# Nanobody design against an MmpS family membrane protein from Cytophagia

Target sequence: MKALAITLITVLTFFTACSSDDDNQVQSKSRTLRYELTGNFSGSNSIAAYTTASGGTVTEQITSLPWNKEITFDSSVAGANLVVSGAGGSLGQQVTMVIKRGGNTLGTPITATVDMSGTFTISSPVIIF

Starting nanobody, numbered sequentially along the chain: QVQLVESGGGSVQAGGSLRLSCAASGYTPNIVAIAWFRQAPGKGDERVAVIHRRFGLTNYADSVKGRFTISQDNAKNTVYLQMNSLKPEDTALYYCASKVRVAYNDYETNWGQGTQVTVSS

This is the structural model for those sequences.
């Protein structure tokens, strides 16, 4: 009776420790990304290329900064990224990308600087879900 | 590395046309943009036109808008500058530059040596 009771308590404790705390405690597992682009780029022609909620790729013209995009990804999507390019700016202008996952900043801000060509290109890492 | 060779320069009368070529070789898939610059006698460098290769974004200096057209032929790894309605003030050394991705979000510029354009009155 005592040995069986100890075994039952151990099994229940094991189920409790394995089922609830492990599933909820680590890092955000959100499938929502928010991209936030800021800066002083003065060109009128910028294009964002990004992964859609369903896993395709689309392009979108950016006419001004700041530019923000929030996407919640379907469960079938394994990863996502964003690339933004622009032309017609001035040397030394900057564009900054902040990425949020589930409302929390992911990594550090990424900065691109416009060079003599008047262009910038800024890429997110590939974000794995 | 990327190497750039310009061609198509020469002498032409005002009102004429020339087509410059910027041929790229080496690690050409890493080129993200190609720009044309010019250096006129007694002036600093001027960015004349740029094309972002992946998205086809273009931009032109105000002094050449409507007269010059930048284009690309990806099969030949070549960017062109079509120069119409040329004026004496377009006389310059024309050179191209490539913006090359060398690492994640990191770019370098490779320069050509240039081709002379002379426009006489």
């Amino acid at each position: 009776m005592k040995a069986l009771a100890i075994t039952l308590i151990t099994v229940l404790t094991f189920f409790t420790a394995c089922s609830s705390d492990d599933d909820n405690q680590v890092q955000s597992k959100s499938r929502t990304l928010r991209y936030e682009l800021t800066g002083n780029f003065s060109g009128s022609n910028s294009i964002a290329a990004y992964t859609t909620a369903s896993g395709g790729t689309v392009t979108e013209q950016i006419t001004s900064l700041p530019w923000n995009k929030e996407i919640t990804f379907d469960s079938s999507v394994a990863g996502a990224n964003l690339v933004v390019s622009g032309a017609g700016g001035s040397l030394g202008q900057q564009v900054t990308m902040v990425i949020k996952r589930g409302g929390n900043t992911l990594g550090t801000p990424i900065t691109a600087t416009v060079d003599m060509s008047g262009t910038f290109t800024i890429s997110s890492p590939v974000i794995i879900f | 590395q990327v190497q750039l060779v310009e061609s198509g320069g020469g002498s032409v009368q005002a009102g004429g046309s020339l087509r410059l070529s910027c041929a790229a070789s080496g690690y050409t898939p890493n080129i993200v943009a190609i720009a044309w610059f010019r250096q006129a006698p007694g002036k600093g460098d001027e960015r004349v036109a740029v094309i972002h290769r992946r998205f086809g974004l273009t931009n032109y200096a105000d002094s050449v808008k409507g007269r010059f057209t930048i284009s690309q032929d990806n099969a030949k790894n070549t960017v062109y500058l079509q120069m119409n309605s040329l004026k004496p003030e377009d006389t310059a050394l024309y050179y191209c530059a490539s913006k090359v991705r060398v690492a994640y979000n990191d770019y370098e510029t490779n320069w050509g040596q240039g081709t002379q354009v002379t426009v006489s009155s």

All structures and binding effects described here were predicted by computation, and none was measured.

(1) The first mutant changed the nanobody's alanine 33 to proline, phenylalanine 55 to proline and tyrosine 104 to phenylalanine, and it was a far poorer predicted binder than the starting sequence. In CDR1, Pro33 settled against target Ala87 and Thr119, where alanine had only grazed Thr119. In CDR2, Phe55 had covered target Ile47, Ala49 and Ser85, but proline reached only Ile47. In CDR3, Phe104 kept the contact with target Pro125 but lost those with Ser123 and Ser124, including a hydrogen bond to the Ser123 backbone. The whole nanobody also shifted, and its Phe37 and Arg47 lost hold of target Met116. No single replacement could be blamed, and the starting design remained the parent sequence.

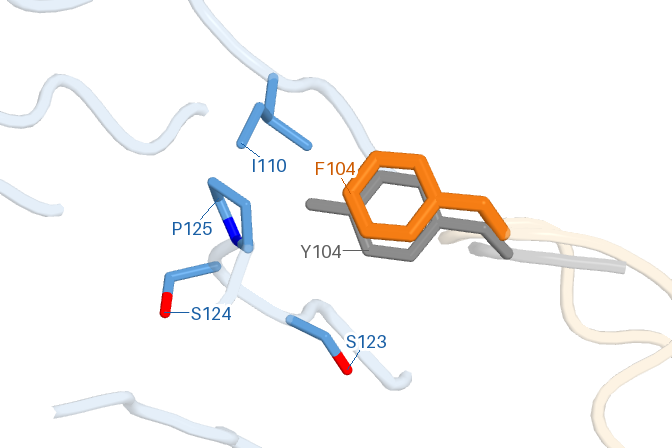
Tyrosine 104 to phenylalanine, with the old side chain in gray, the new one in orange, and target Ile110, Ser123, Ser124 and Pro125 in blue. Throughout, dashed lines are the polar contacts of just the one model drawn; the discussion ignores those that don't recur across predictions.

(2) Replacing phenylalanine 55 with arginine was predicted to weaken binding severely. The ring had rested on Ile47, Ala49 and Ser85 in the target's strands, whereas the mutant could not be placed reliably on the target. A flexible, charged side chain probably suited this largely nonpolar patch poorly, and the replacement was dropped.

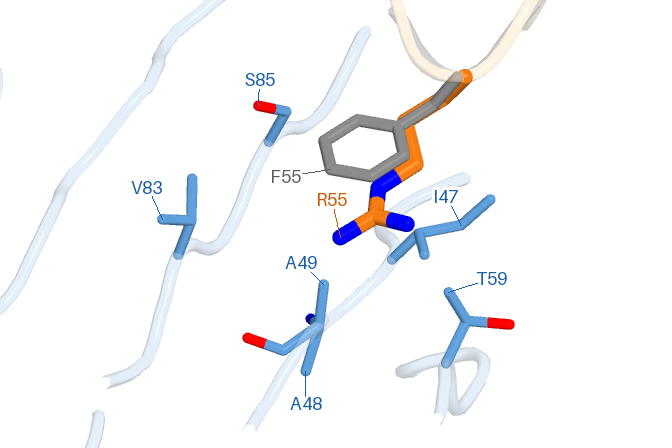
Phenylalanine 55 to arginine, overlaid on the parent's pose beside target Ile47, Ala49 and Ser85.

(3) With histidine 52 to tyrosine, leucine 57 to methionine and lysine 99 to arginine, predicted affinity fell steeply. In the parent's CDR2, His52 had touched target Ser85 and hydrogen-bonded to Thr121, while Leu57 lay against target Asn45, Ile47, Ser85 and Gly86. Lys99 in CDR3 had formed a salt bridge with target Asp115 and hydrogen bonds to the backbone and side chain of Thr119. Bulkier residues at 52 and 99 may have disturbed these polar pairings, but no dependable model of the complex emerged to show it. The parent sequence was kept.

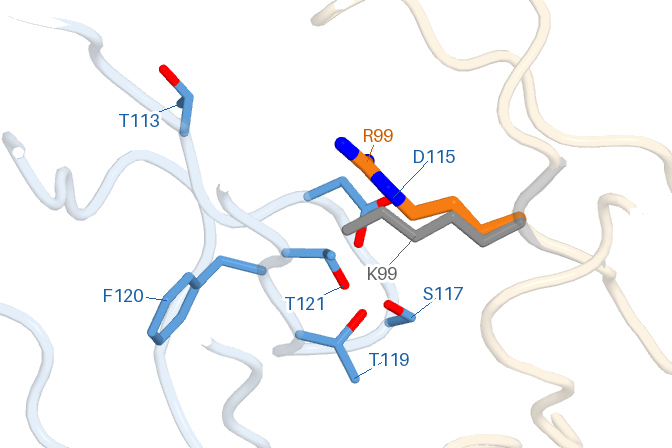
Lysine 99 to arginine, superimposed on the parent's pose near target Asp115, Ser117 and Thr119.

(4) Phenylalanine 55 to histidine left predicted binding about the same. The smaller ring held on to target Ile47 but not Ala49 or Ser85, and the nanobody's Leu57 picked up target Ala87. Set beside the arginine result, this suggested that a flat ring against Ile47 was enough at this position. The parent sequence retained phenylalanine.

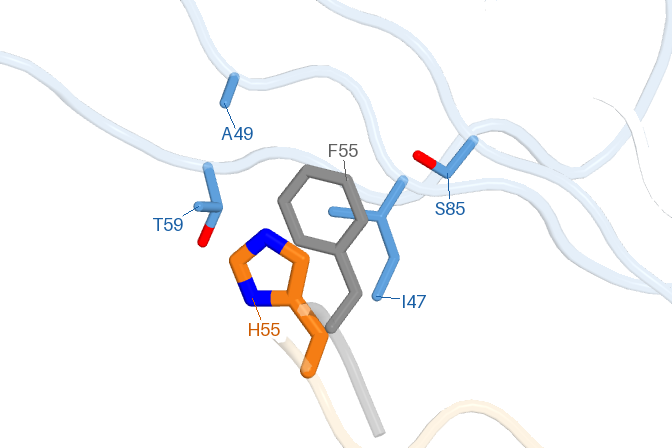
Phenylalanine 55 to histidine, with target Ile47, Ala49, Thr59 and Ser85.

(5) The tyrosine 107 to isoleucine mutant underperformed badly in silico. This CDR3 tyrosine had leaned on target Thr121, and with isoleucine the binding arrangement became too uncertain to interpret. A shorter, branched side chain may have been unable to stand in for the broad face of the ring. Isoleucine was not adopted.

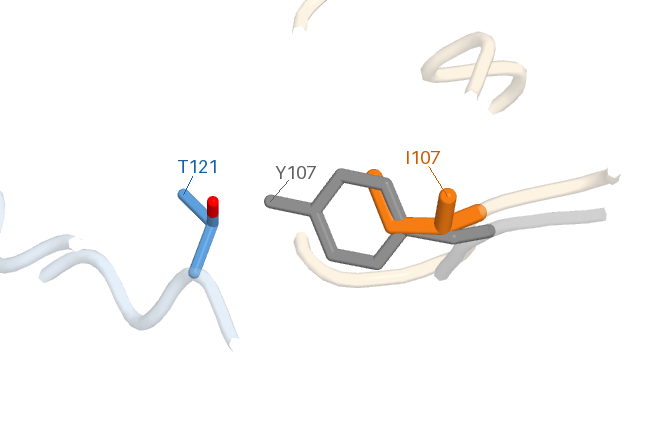
Tyrosine 107 to isoleucine, next to target Thr121.

(6) Changing leucine 57 to phenylalanine made little difference to predicted affinity. The ring kept the contacts with target Ile47, Ser85 and Gly86 and traded Asn45 for Ala87. Nearby, the nanobody's Val50 lost touch with target Thr119, and His52 lost its hydrogen bond to target Thr121. Any benefit of the larger side chain may have been offset by those losses, and the parent sequence stood.

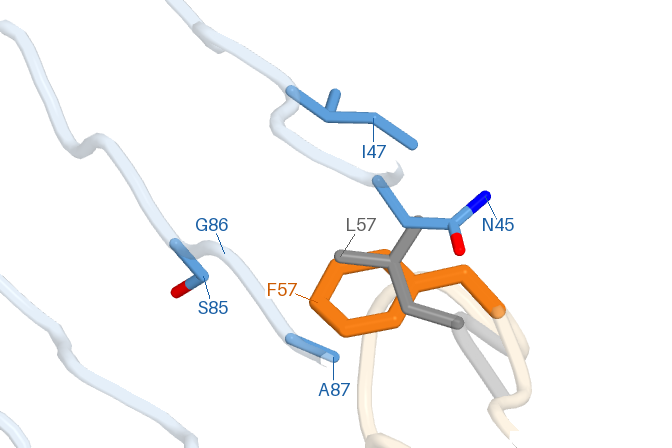
Leucine 57 to phenylalanine, among target Asn45, Ile47, Ser85, Gly86 and Ala87.

(7) Together, isoleucine 34 to valine, leucine 57 to glutamine and tyrosine 107 to phenylalanine were predicted to strengthen binding. Position 34 in CDR1 made no consistent contact before or after, and Phe107 lay on target Thr121 as tyrosine had, suggesting that the hydroxyl was dispensable. Gln57 stayed against target Asn45 and Ile47 while adding hydrogen bonds to the backbones of Asn45 and Ser85 and to the Ser85 side chain. An amide can satisfy polar groups that leucine can only cover, which made glutamine a plausible source of the gain, although it was not tested alone. All three replacements entered the parent sequence.

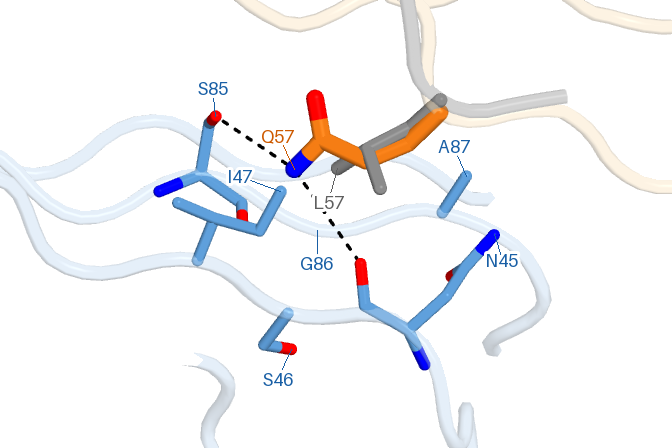
Leucine 57 to glutamine, with target residues including Asn45, Ile47 and Ser85.

(8) Tyrosine 104 to leucine gave a better predicted binder than the new parent sequence. Leucine remained against target Ser123 but gave up the hydrogen bond to its backbone, and the neighboring nanobody residue Asn105 gained a contact with target Ile110. The smaller side chain may have let CDR3 settle more snugly, outweighing the lost bond. Leu104 was carried forward.

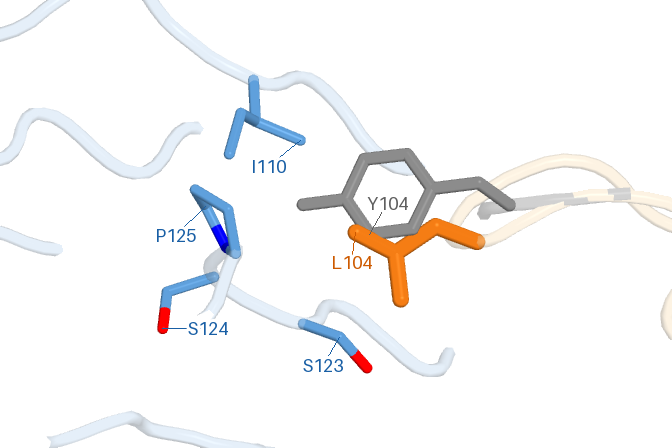
Tyrosine 104 to leucine, beside target Ile110, Ser123, Ser124 and Pro125.

(9) After arginine 54 to tyrosine, predicted affinity held steady. The CDR2 arginine had rested on target Val83, and tyrosine reached Leu4 and Thr121 as well. The wider contact brought no clear advantage, hinting that this position contributed little. Arginine stayed.

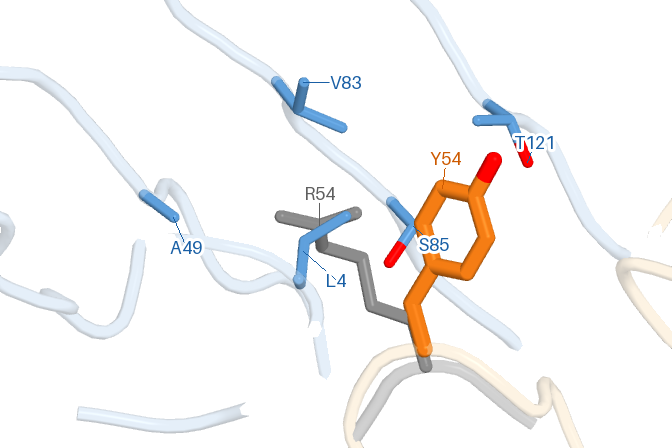
Arginine 54 to tyrosine, near target Leu4, Val83 and Thr121.

(10) The combination of histidine 52 to aspartate, arginine 54 to lysine and phenylalanine 107 to arginine was predicted to diminish binding greatly. In the parent sequence, His52 had engaged target Ser85, Thr119 and Thr121, Arg54 had met target Val83, and Phe107 had covered target Thr121. The mutant yielded no trustworthy bound structure and was set aside. Burying new charges at 52 and 107 against uncharged strand residues was a likely cost, though the effects could not be separated.

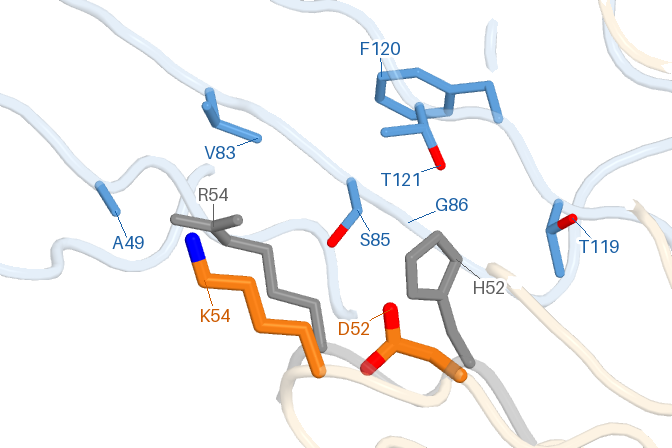
Histidine 52 to aspartate and arginine 54 to lysine, overlaid on the parent's pose with target Val83, Ser85, Thr119 and Thr121.

(11) Alanine 103 to glycine performed on a par with the parent sequence in silico. Neither residue made lasting contact with the target, so removing this CDR3 methyl group apparently cost the interface nothing. Alanine was retained.

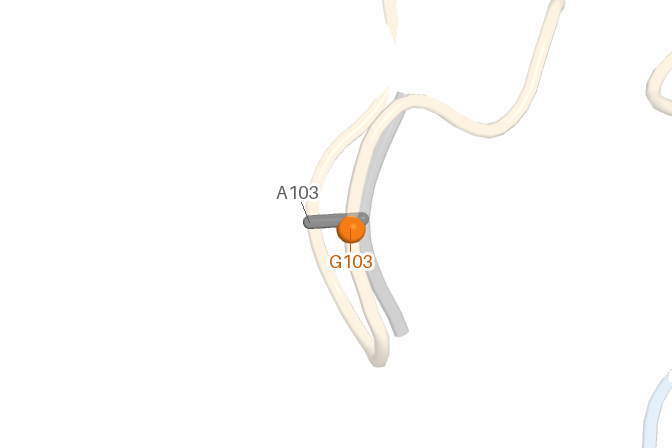
Alanine 103 to glycine, with no target residue near enough to be drawn.

(12) A mutant carrying asparagine 59 to aspartate, lysine 99 to threonine and phenylalanine 107 to isoleucine was a poorer predicted binder. Asp59 in CDR2 touched target Gly88 just as asparagine had. Thr99 hydrogen-bonded to target Asp115 and Ser117, but lysine's salt bridge and its bonds to Thr119 were gone. Ile107 contacted target Asp115 instead of Thr121, and the nanobody's Ala33 came against target Thr119. Losing the charge pair or the ring could each have contributed, and none of the replacements was kept.

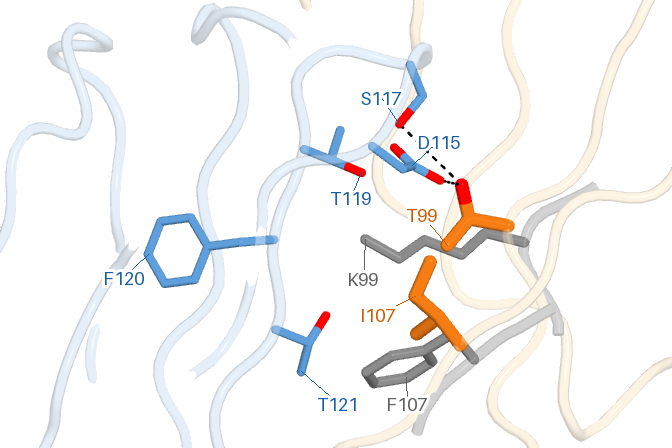
Lysine 99 to threonine and phenylalanine 107 to isoleucine, with target Asp115, Ser117, Thr119 and Thr121.

(13) Alanine 35 to glutamate made predicted affinity fall sharply. The small CDR1 alanine had only brushed target Ser117, and the mutant could not be modelled on the target with confidence. Glutamate probably lacked room there and may also have been repelled by target Asp115. The parent sequence was unchanged.

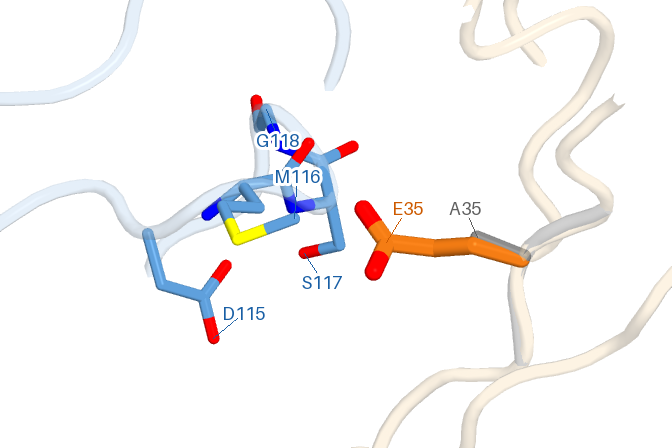
Alanine 35 to glutamate, placed on the parent's pose by target Asp115, Met116, Ser117 and Gly118.

(14) On its own, arginine 54 to lysine was essentially neutral for predicted binding. Lysine only skimmed target Val83 and Ser85, where arginine had sat against Val83. This tolerance pointed to the replacements at 52 and 107 as the likelier causes of the loss in mutant 10. Lysine was not taken forward.

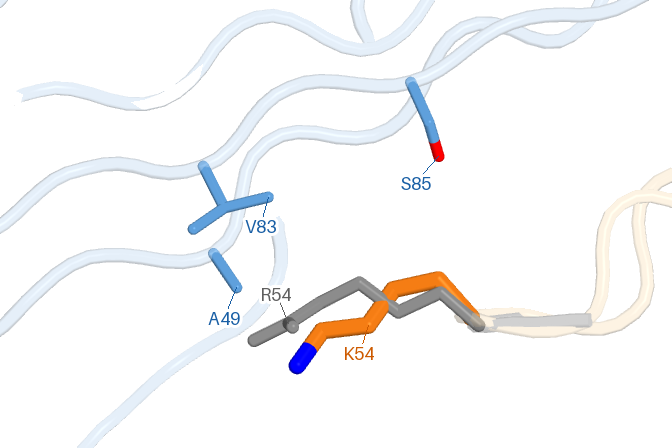
Arginine 54 to lysine, alongside target Ala49, Val83 and Ser85.

(15) The histidine 52 to isoleucine mutant outperformed the parent sequence in silico. Isoleucine surrendered the hydrogen bond to target Thr121, kept the contacts with Ser85 and Thr119, and extended onto Gly86 and Ala87. A close nonpolar fit over these small residues seemed to be worth more than the polar bond, and Ile52 was adopted.

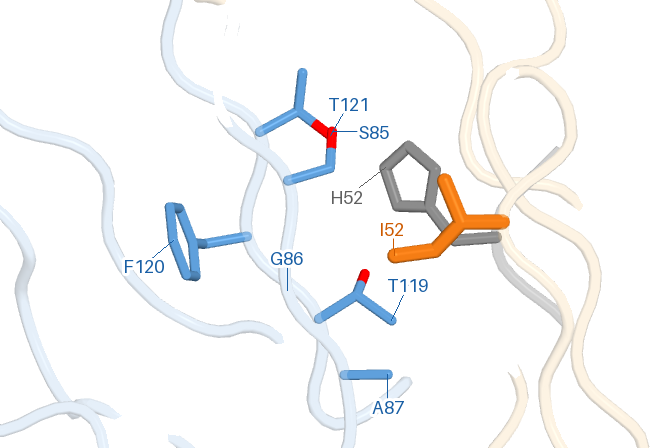
Histidine 52 to isoleucine, with target Ser85, Gly86, Ala87, Thr119 and Thr121.

Mutant 15 was the best design overall, carrying Val34, Ile52, Gln57, Leu104 and Phe107. It was a far better predicted binder than the starting nanobody, and its interface was modelled with confidence.

Final sequence: QVQLVESGGGSVQAGGSLRLSCAASGYTPNIVAVAWFRQAPGKGDERVAVIIRRFGQTNYADSVKGRFTISQDNAKNTVYLQMNSLKPEDTALYYCASKVRVALNDFETNWGQGTQVTVSS

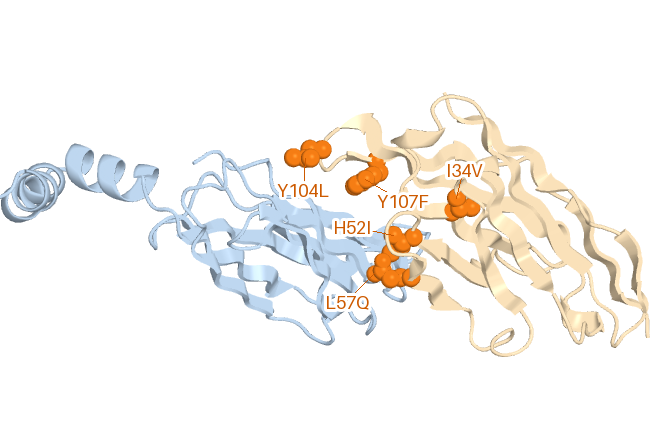
The final complex, with the target in pale blue, the nanobody in pale orange and the side chains that differ from the start as orange spheres.

The predictions favored a binder that covered the target's mostly uncharged strands with well-fitting nonpolar side chains and placed polar groups where they had partners. In CDR2, that meant isoleucine at 52 over target Ser85 to Ala87, a ring at 55 on target Ile47, and probably glutamine at 57 bonding to target Asn45 and Ser85. In CDR3, it meant leucine at 104 by target Ser123 and Pro125, and an aromatic ring at 107 on target Thr121. Lys99, paired with target Asp115, appeared worth keeping, although it was replaced only in combinations. Framework Phe37, Arg47 and Trp111 held the target's Met116 and Ser117 loop, and the nanobody's Val50 and Asn105 met target Thr119 and Ser123, respectively, but none of these was varied.

Nanobody positions 54 and 103 tolerated the replacements tried without gaining from them. The predictions argued against arginine at 55, glutamate in place of the small residue at 35 and isoleucine at 107, and, less certainly, against charged side chains at 52 or 107.